Nanobody design against a Bacteroidota RNA polymerase sigma-70 region 2 domain-containing protein

Target sequence: MTISEYNSCVDSFSDGVYRFILKNLKDTEVAHDIVQESFLKLWIKRKEVDSSKGKSYLFTTAYHTMIDYIRKNSRSIFEVTP

Starting nanobody, numbered sequentially along the chain: QVQLAESGGGLVQAGGSLRLSCAASGRDFDFMAMGWFRQAPGKERDFVAGIIVEPGSTYYADSVKGRFTITRDNYKNTLYLQMDSLKPEDTAVYYCKGRPGGGSGSDSNIVWGQGTLVTVSS

Modelled complex:
Amino acid sequence: MTISEYNSCVDSFSDGVYRFILKNLKDTEVAHDIVQESFLKLWIKRKEVDSSKGKSYLFTTAYHTMIDYIRKNSRSIFEVTP
Amino acid sequence: QVQLAESGGGLVQAGGSLRLSCAASGRDFDFMAMGWFRQAPGKERDFVAGIIVEPGSTYYADSVKGRFTITRDNYKNTLYLQMDSLKPEDTAVYYCKGRPGGGSGSDSNIVWGQGTLVTVSS
């Protein structure tokens, strides 16, 4: 994916990714952190991702980033509670 | 610690414009993403606009798209929010947020400013 295609992808799907994460989390600040992380991950991988796959890559990345966040918070809370 | 400091808030009539600034101190090259958030009285803090520092891609909440513009001056390490066509609904404390690089799924070292008040009168 070119820089132009990446920018178009961010512009087209940022709100959709945010709304997807927000349905699953209460915290709007964390939801936007996950959105930003998803776009950073796409940028790093941009040369390996075809432009026709940008949407699916973003939503899949956002889902996995959200799950990792949930696991880290659950594990951290569990480990400090006797 | 890295600090973010917002400025440029104030009182403005509906339809007017303001430009907010956010200056970072201490760590000019650590942020991979930055953003603006706002909190209206009695409401939760909500997203306004974000920027991916490299390559400079921007994204916006629907409520401000076409009216607000986020930019970043890499040379001055300053984040800006140009707010045009302001509405009373835009009245809020505006916060700058910086996300350092280096963490997959990480929220460690997120930096918030202390906020600047924007009041839009009808």

All structures and binding effects described here were computed, and none was measured in an experiment.

Round 1. Ser106→Met, in CDR3, ranked higher than the start and became the working design. The starting nanobody had no reliably modelled placement, whereas the variant settled with Met106 against the target's Asp33, Ile34 and Tyr69. The long, nonpolar side chain probably supplied an anchor that serine was too small and polar to provide.

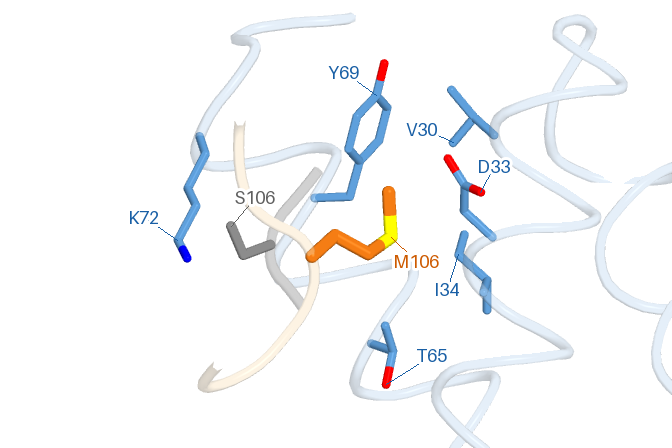
Ser106→Met near target Asp33, Ile34 and Tyr69, with the old side chain gray, the new one orange and target residues blue. Each close-up shows one of several predicted models, with close polar atoms joined by dashes; a bond that most other predictions lack is treated as absent in the text.

Round 2. Arg99→Pro, in CDR3, was predicted to be very harmful and was dropped. Arg99 had formed salt bridges with target Asp33 and Glu37 and a hydrogen bond to the Asp33 backbone. Proline offers neither charge nor a hydrogen-bond donor and also constrains the loop, which may explain why the binding pose became uncertain.

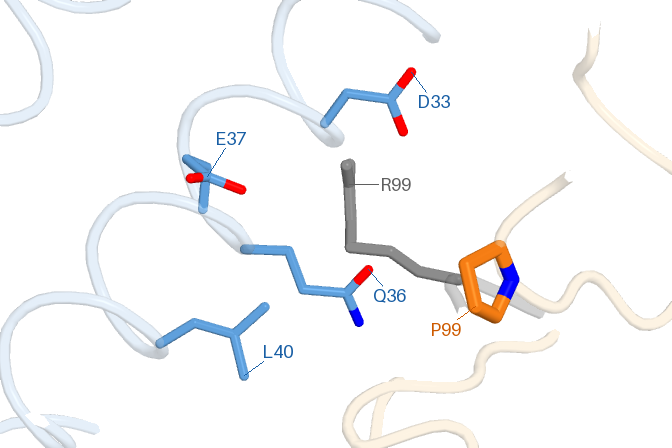
Arg99→Pro laid onto the earlier pose, near target Asp33 and Glu37.

Round 3. Thr58→Asn, in CDR2, ranked far lower and was discarded. Thr58 had only grazed target Val10, yet the variant had no dependable pose. The contacts did not explain so large a loss.

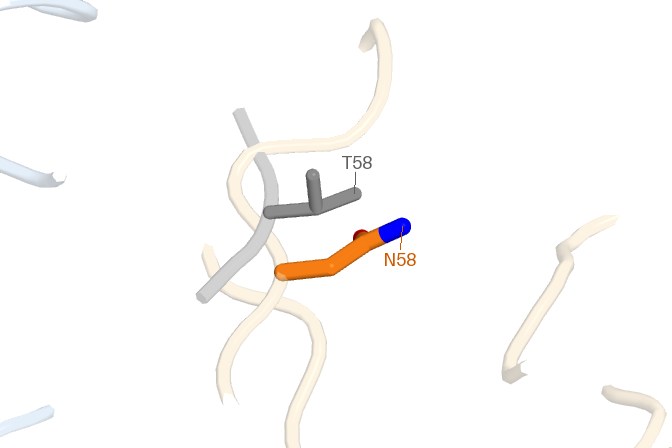
Thr58→Asn, with no target residue close enough to be drawn.

Round 4. The CDR2 pair Glu54→Arg/Pro55→Leu ranked lower and was not kept. Glu54 had rested on target Trp43 and hydrogen-bonded to it through the backbone, while Pro55 lay against target Ile3, Tyr6 and Trp43. The variant docked differently: Arg54 met the target's Glu29 and Val30 and formed a salt bridge with Asp33, and Leu55 lay on Asp33, Ile34 and Glu37. These contacts apparently did not make up for leaving the aromatic patch.

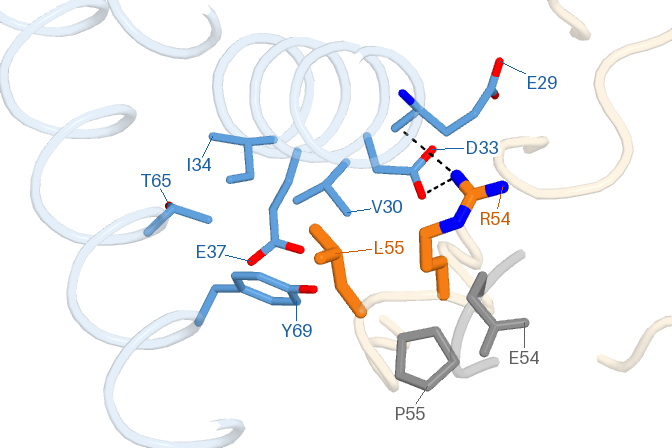
Glu54→Arg/Pro55→Leu near target Glu29, Asp33, Ile34 and Glu37, with the old binder laid onto the new pose.

Round 5. Ile52→Leu/Lys97→Trp was predicted to do great harm and was rejected. Ile52, in CDR2, had packed against target Phe39 and Leu40, and Lys97, in CDR3, had paired with target Asp33. No convincing pose remained. Trading a salt bridge for a bulky neutral ring looked the more drastic change, but neither swap was tried alone.

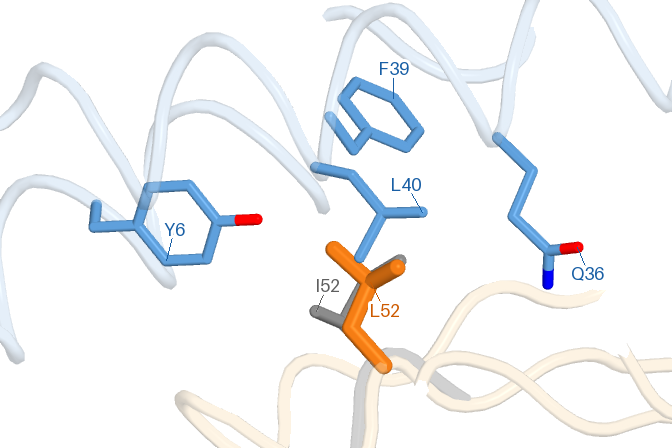
Ile52→Leu laid onto the earlier pose, near target Phe39 and Leu40.

Round 6. Ala33→Tyr/Gly50→Ser ranked higher, and both swaps entered the working design. In CDR1, Ala33 had touched target Gln36 and Leu40; Tyr33 lay against Gln36 and Glu37 and hydrogen-bonded to the latter. In CDR2, Ser50 added a hydrogen bond to target Gln36 where glycine had made no lasting contact. The two new hydroxyls seemed to outweigh the loss of backbone hydrogen bonds from binder Met34 and Arg45 to target Gln36 and Thr28, respectively, and of Ile52's contact with target Phe39.

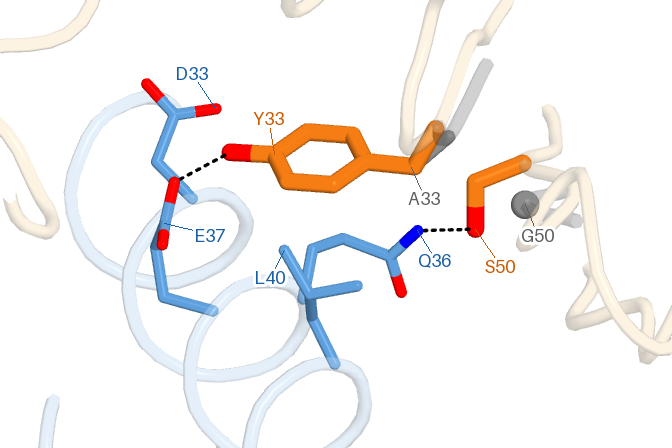
Ala33→Tyr/Gly50→Ser near target Gln36, Glu37 and Leu40.

Round 7. Pro55→Leu/Tyr59→Arg, both in CDR2, ranked far below the working design, which stayed as it was. Pro55 had sat against target Tyr6 and Trp43, and Tyr59 against target Ser14; the variant could not be placed with confidence. Leucine had now featured in two setbacks, hinting that proline's rigid ring mattered, though both involved a second swap.

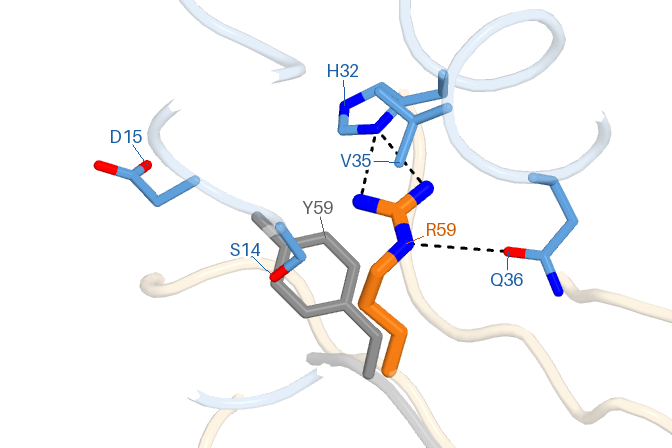
Tyr59→Arg near target Ser14, His32, Val35 and Gln36.

Round 8. Glu54→Ile/Met106→Asp was predicted to be severely harmful and was set aside. The pose became unreliable, putting in doubt both Glu54's hold on target Trp43 and the packing Met106 had provided against target Asp33, Ile34, Thr65 and Tyr69. A short, negative side chain beside the target's Asp33 was a plausible cause, although Ile54 may have contributed.

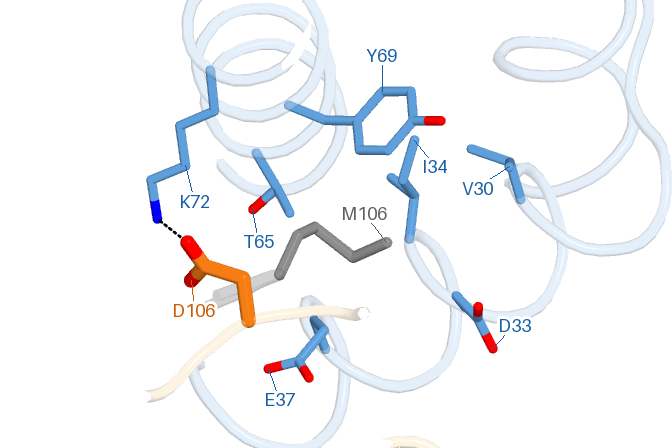
Met106→Asp near target Asp33, Ile34, Thr65 and Tyr69.

Round 9. Met32→Val, in CDR1, was predicted to be harmless, but brought no gain and was not adopted. Both side chains packed against target Leu40, suggesting that a smaller hydrophobic residue was enough for this contact.

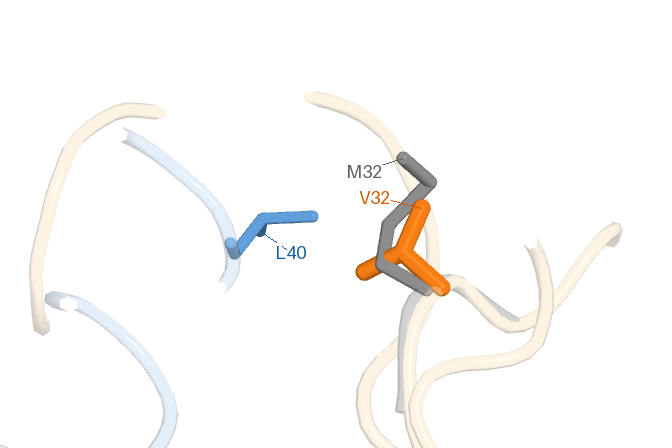
Met32→Val beside target Leu40.

Round 10. Tyr33→Ala/Met106→Asp ranked lower, so tyrosine and methionine stayed. Ala33 still touched target Gln36 but lost the packing and hydrogen bond with Glu37. Asp106 gave up methionine's whole patch and merely brushed target Lys72. Binder Met34 regained its backbone bond to target Gln36, and Ile52 packed on target Phe39 and Leu40, but these gains apparently fell short of the combined losses.

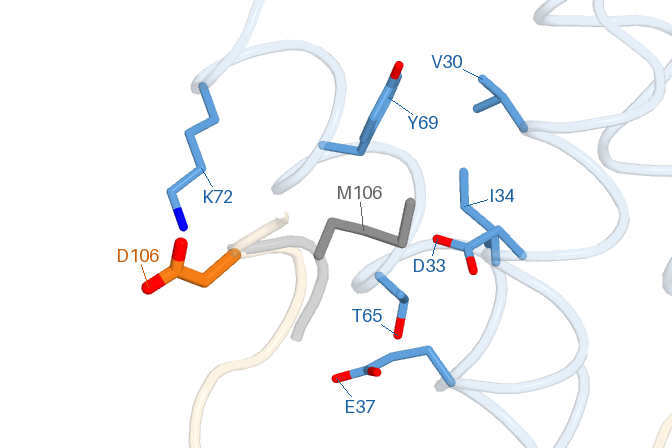
Met106→Asp near target Asp33, Ile34, Tyr69 and Lys72.

Round 11. Arg99→Asn was predicted to be harmful and was not carried forward. The salt bridge to target Glu37 vanished, and the shorter, neutral asparagine scarcely reached target Asp33. Binder Tyr33 and Ile52 picked up contacts, while Met106 lost target Tyr69. Together with the proline result, this suggested that position 99 needed a long, positive side chain facing the acidic helix.

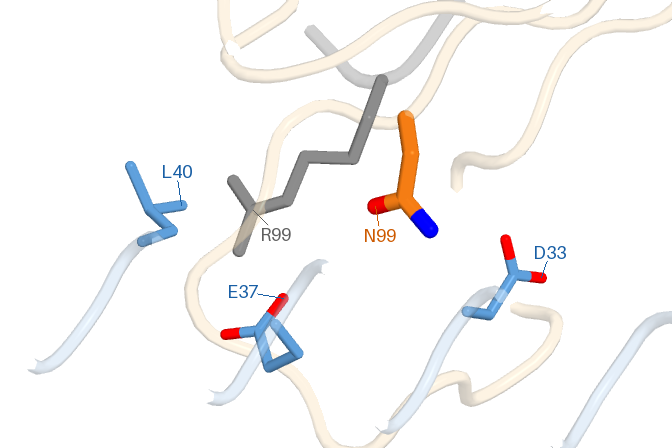
Arg99→Asn near target Asp33, Glu37 and Leu40.

Round 12. Removing a single hydroxyl with Tyr33→Phe lowered the ranking, and tyrosine was retained. The ring still lay against target Gln36 and Glu37, and binder Ile52 gained contact with target Phe39, but the hydrogen bond to Glu37 was gone. That bond therefore seemed to be a real part of tyrosine's contribution.

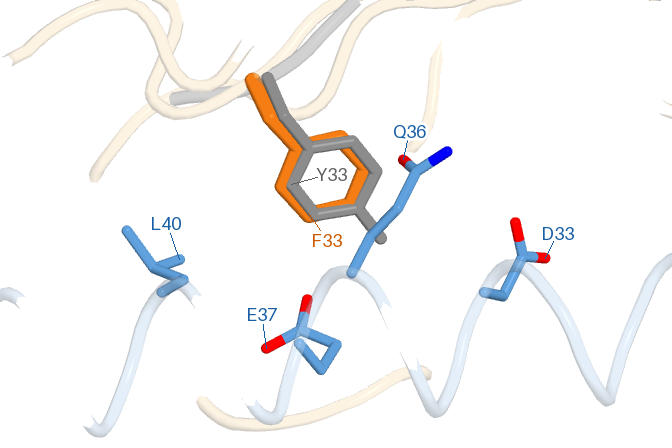
Tyr33→Phe near target Gln36 and Glu37.

Round 13. Tyr59→Arg, this time alone, was predicted to be helpful and joined the working design. Tyrosine had touched only target Ser14. Arginine extended along the target's Val10, Ser14 and Val35 and hydrogen-bonded to His32 and Gln36, while binder Ile52 recovered target Phe39. The wider reach probably explained the gain, and the result pointed to Leu55, alone or in combination, as the problem in round 7.

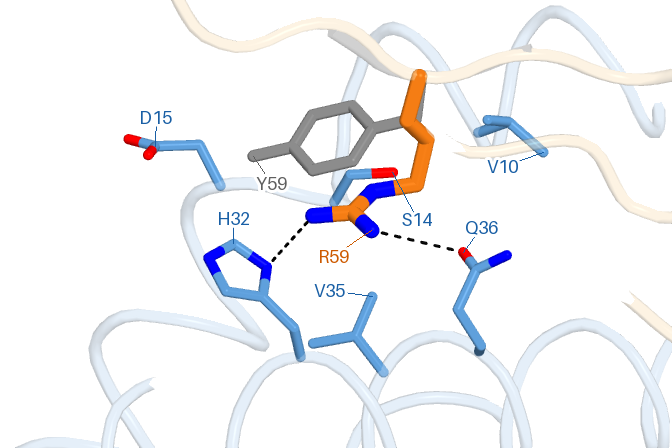
Tyr59→Arg near target Val10, Ser14, His32, Val35 and Gln36.

Round 14. Ser57→Ala, in CDR2, left the ranking essentially unchanged, and serine stayed. A hydrogen bond to target Asn7 gave way to packing against target Tyr6 and Val10, apparently an even trade.

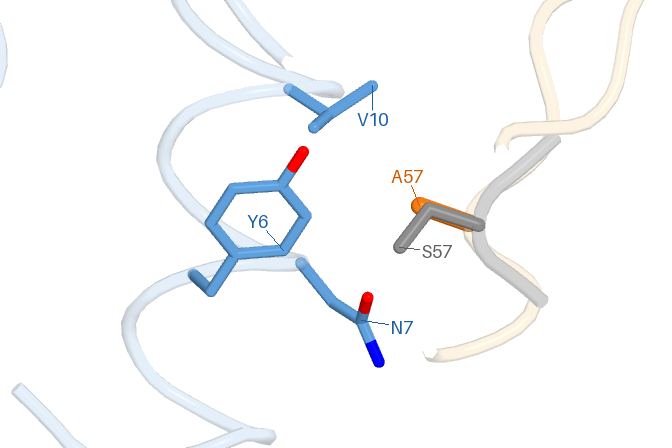
Ser57→Ala near target Tyr6, Asn7 and Val10.

Round 15. Ser57→Trp/Met106→His ranked much lower and was discarded. Trp57 exchanged the bond to target Asn7 for one to Asp11 and packed against the target's Val10, Ser14 and Phe39. Meanwhile, binder Arg59 lost target Val35 and its bond to Gln36, perhaps crowded by the large ring. His106 kept target Glu37 and Tyr69 but lacked methionine's contacts with Asp33 and Ile34. Either swap could have driven the decline.

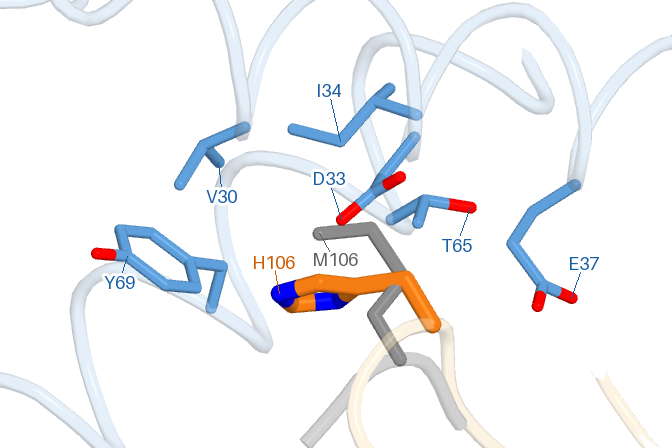
Met106→His near target Asp33, Ile34, Glu37 and Tyr69.

Round 16. Pro55→Phe was predicted to be highly harmful, so proline remained. Phenylalanine kept target Tyr6 and Trp43 and added Ile3 and Asn7, and binder Tyr33 and Glu54 also gained contacts. However, binder Ser57 lost its bond to target Asn7, and binder Asp107 its salt bridge with target Lys72. These losses did not clearly account for the size of the drop. As with leucine, giving up proline's compact shape and backbone restraint may have been the cost.

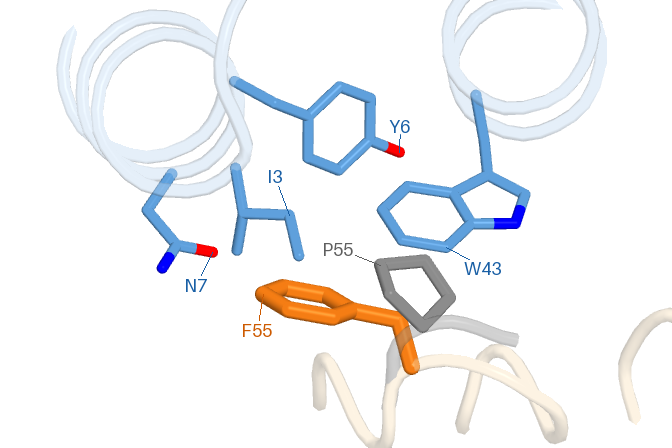
Pro55→Phe near target Ile3, Tyr6, Asn7 and Trp43.

Round 17. Arg59→Phe/Gly101→Ala ranked higher, and the pair was carried forward. Phe59 gave up arginine's hydrogen bonds and its contact with target Val35, but packed against the target's Val10, Ser14, Gln36 and Phe39; binder Tyr33 also reached target Leu40. Like arginine, phenylalanine engaged more of this partly hydrophobic surface than tyrosine had. Position 101, in CDR3, made no persistent contact before or after, but alanine might have steadied the loop, so the credit could not be assigned to one swap.

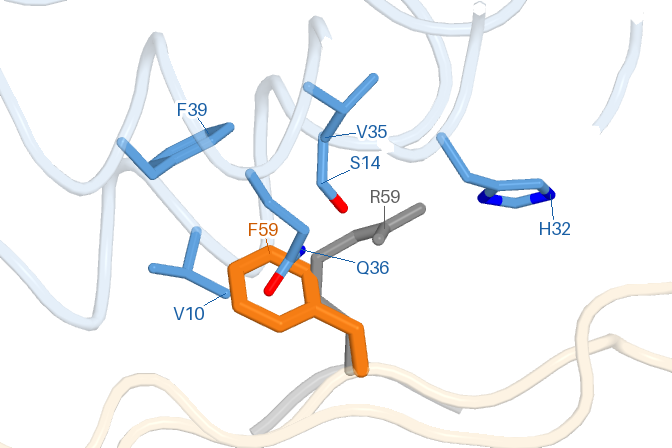
Arg59→Phe near target Val10, Ser14, Gln36 and Phe39.

Round 18. Ser57→Ala, repeated on the updated working design, was again predicted to be harmless and was again left out. Alanine only skimmed target Tyr6, Asn7 and Val10, and binder Met106 lost target Thr65. Serine's hydrogen bond to Asn7 once more appeared dispensable.

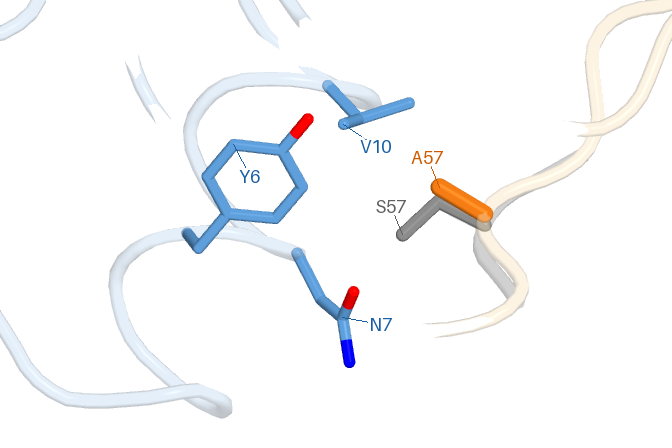
Ser57→Ala beside target Tyr6, Asn7 and Val10.

Round 19. Gly103→Tyr/Ser108→Gly ranked about level with the working design and was not taken up. Neither CDR3 position held a steady contact with the target before or after, which was consistent with the neutral result.

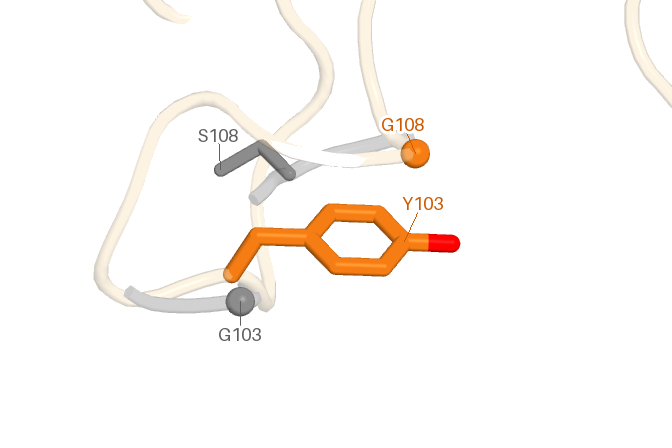
Gly103→Tyr/Ser108→Gly, with no target residue near enough to be drawn.

The best design overall came from round 17. It carried Ala33→Tyr/Gly50→Ser/Tyr59→Phe/Gly101→Ala/Ser106→Met, ranked far higher than the start and had a confidently predicted interface.

Final sequence: QVQLAESGGGLVQAGGSLRLSCAASGRDFDFMYMGWFRQAPGKERDFVASIIVEPGSTFYADSVKGRFTITRDNYKNTLYLQMDSLKPEDTAVYYCKGRPAGGSGMDSNIVWGQGTLVTVSS

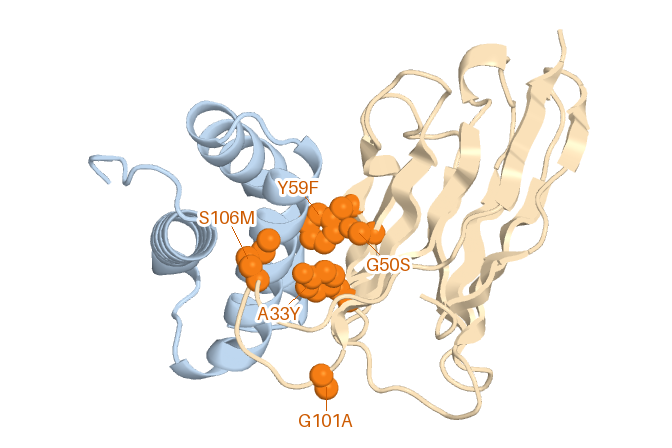
The final complex, with the target pale blue, the binder pale orange and side chains that differ from the start as orange spheres.

The predictions favored a binder that met the target's acidic helix with positive charges and hydroxyls. Binder Lys97 paired with target Asp33, Arg99 and Tyr33 engaged target Glu37, and Ser50 bonded to target Gln36. In the framework, Arg45 formed a salt bridge with target Glu29, Phe37 and Trp112 packed against that same residue, and Phe47 lay on target His32; none of these four was varied.

Around this polar center, the predictions favored nonpolar packing: binder Met106 on target Ile34 and Tyr69, Ile52 and Phe59 on target Phe39, and methionine or valine at binder position 32 on target Leu40. Position 59 did best with a side chain spanning target Val10, Ser14 and Gln36. Binder Glu54 and Pro55 held the target's Trp43, with proline also covering Ile3 and Tyr6, and either serine or alanine served at binder position 57.

The predictions argued against removing the charge of Arg99 or the hydroxyl of Tyr33, replacing Pro55 with a larger hydrophobic residue, or changing Thr58 to asparagine. Aspartate or histidine at 106, tryptophan at 57 or 97, leucine at 52, and arginine or isoleucine at 54 were also best avoided, though that evidence came only from paired swaps.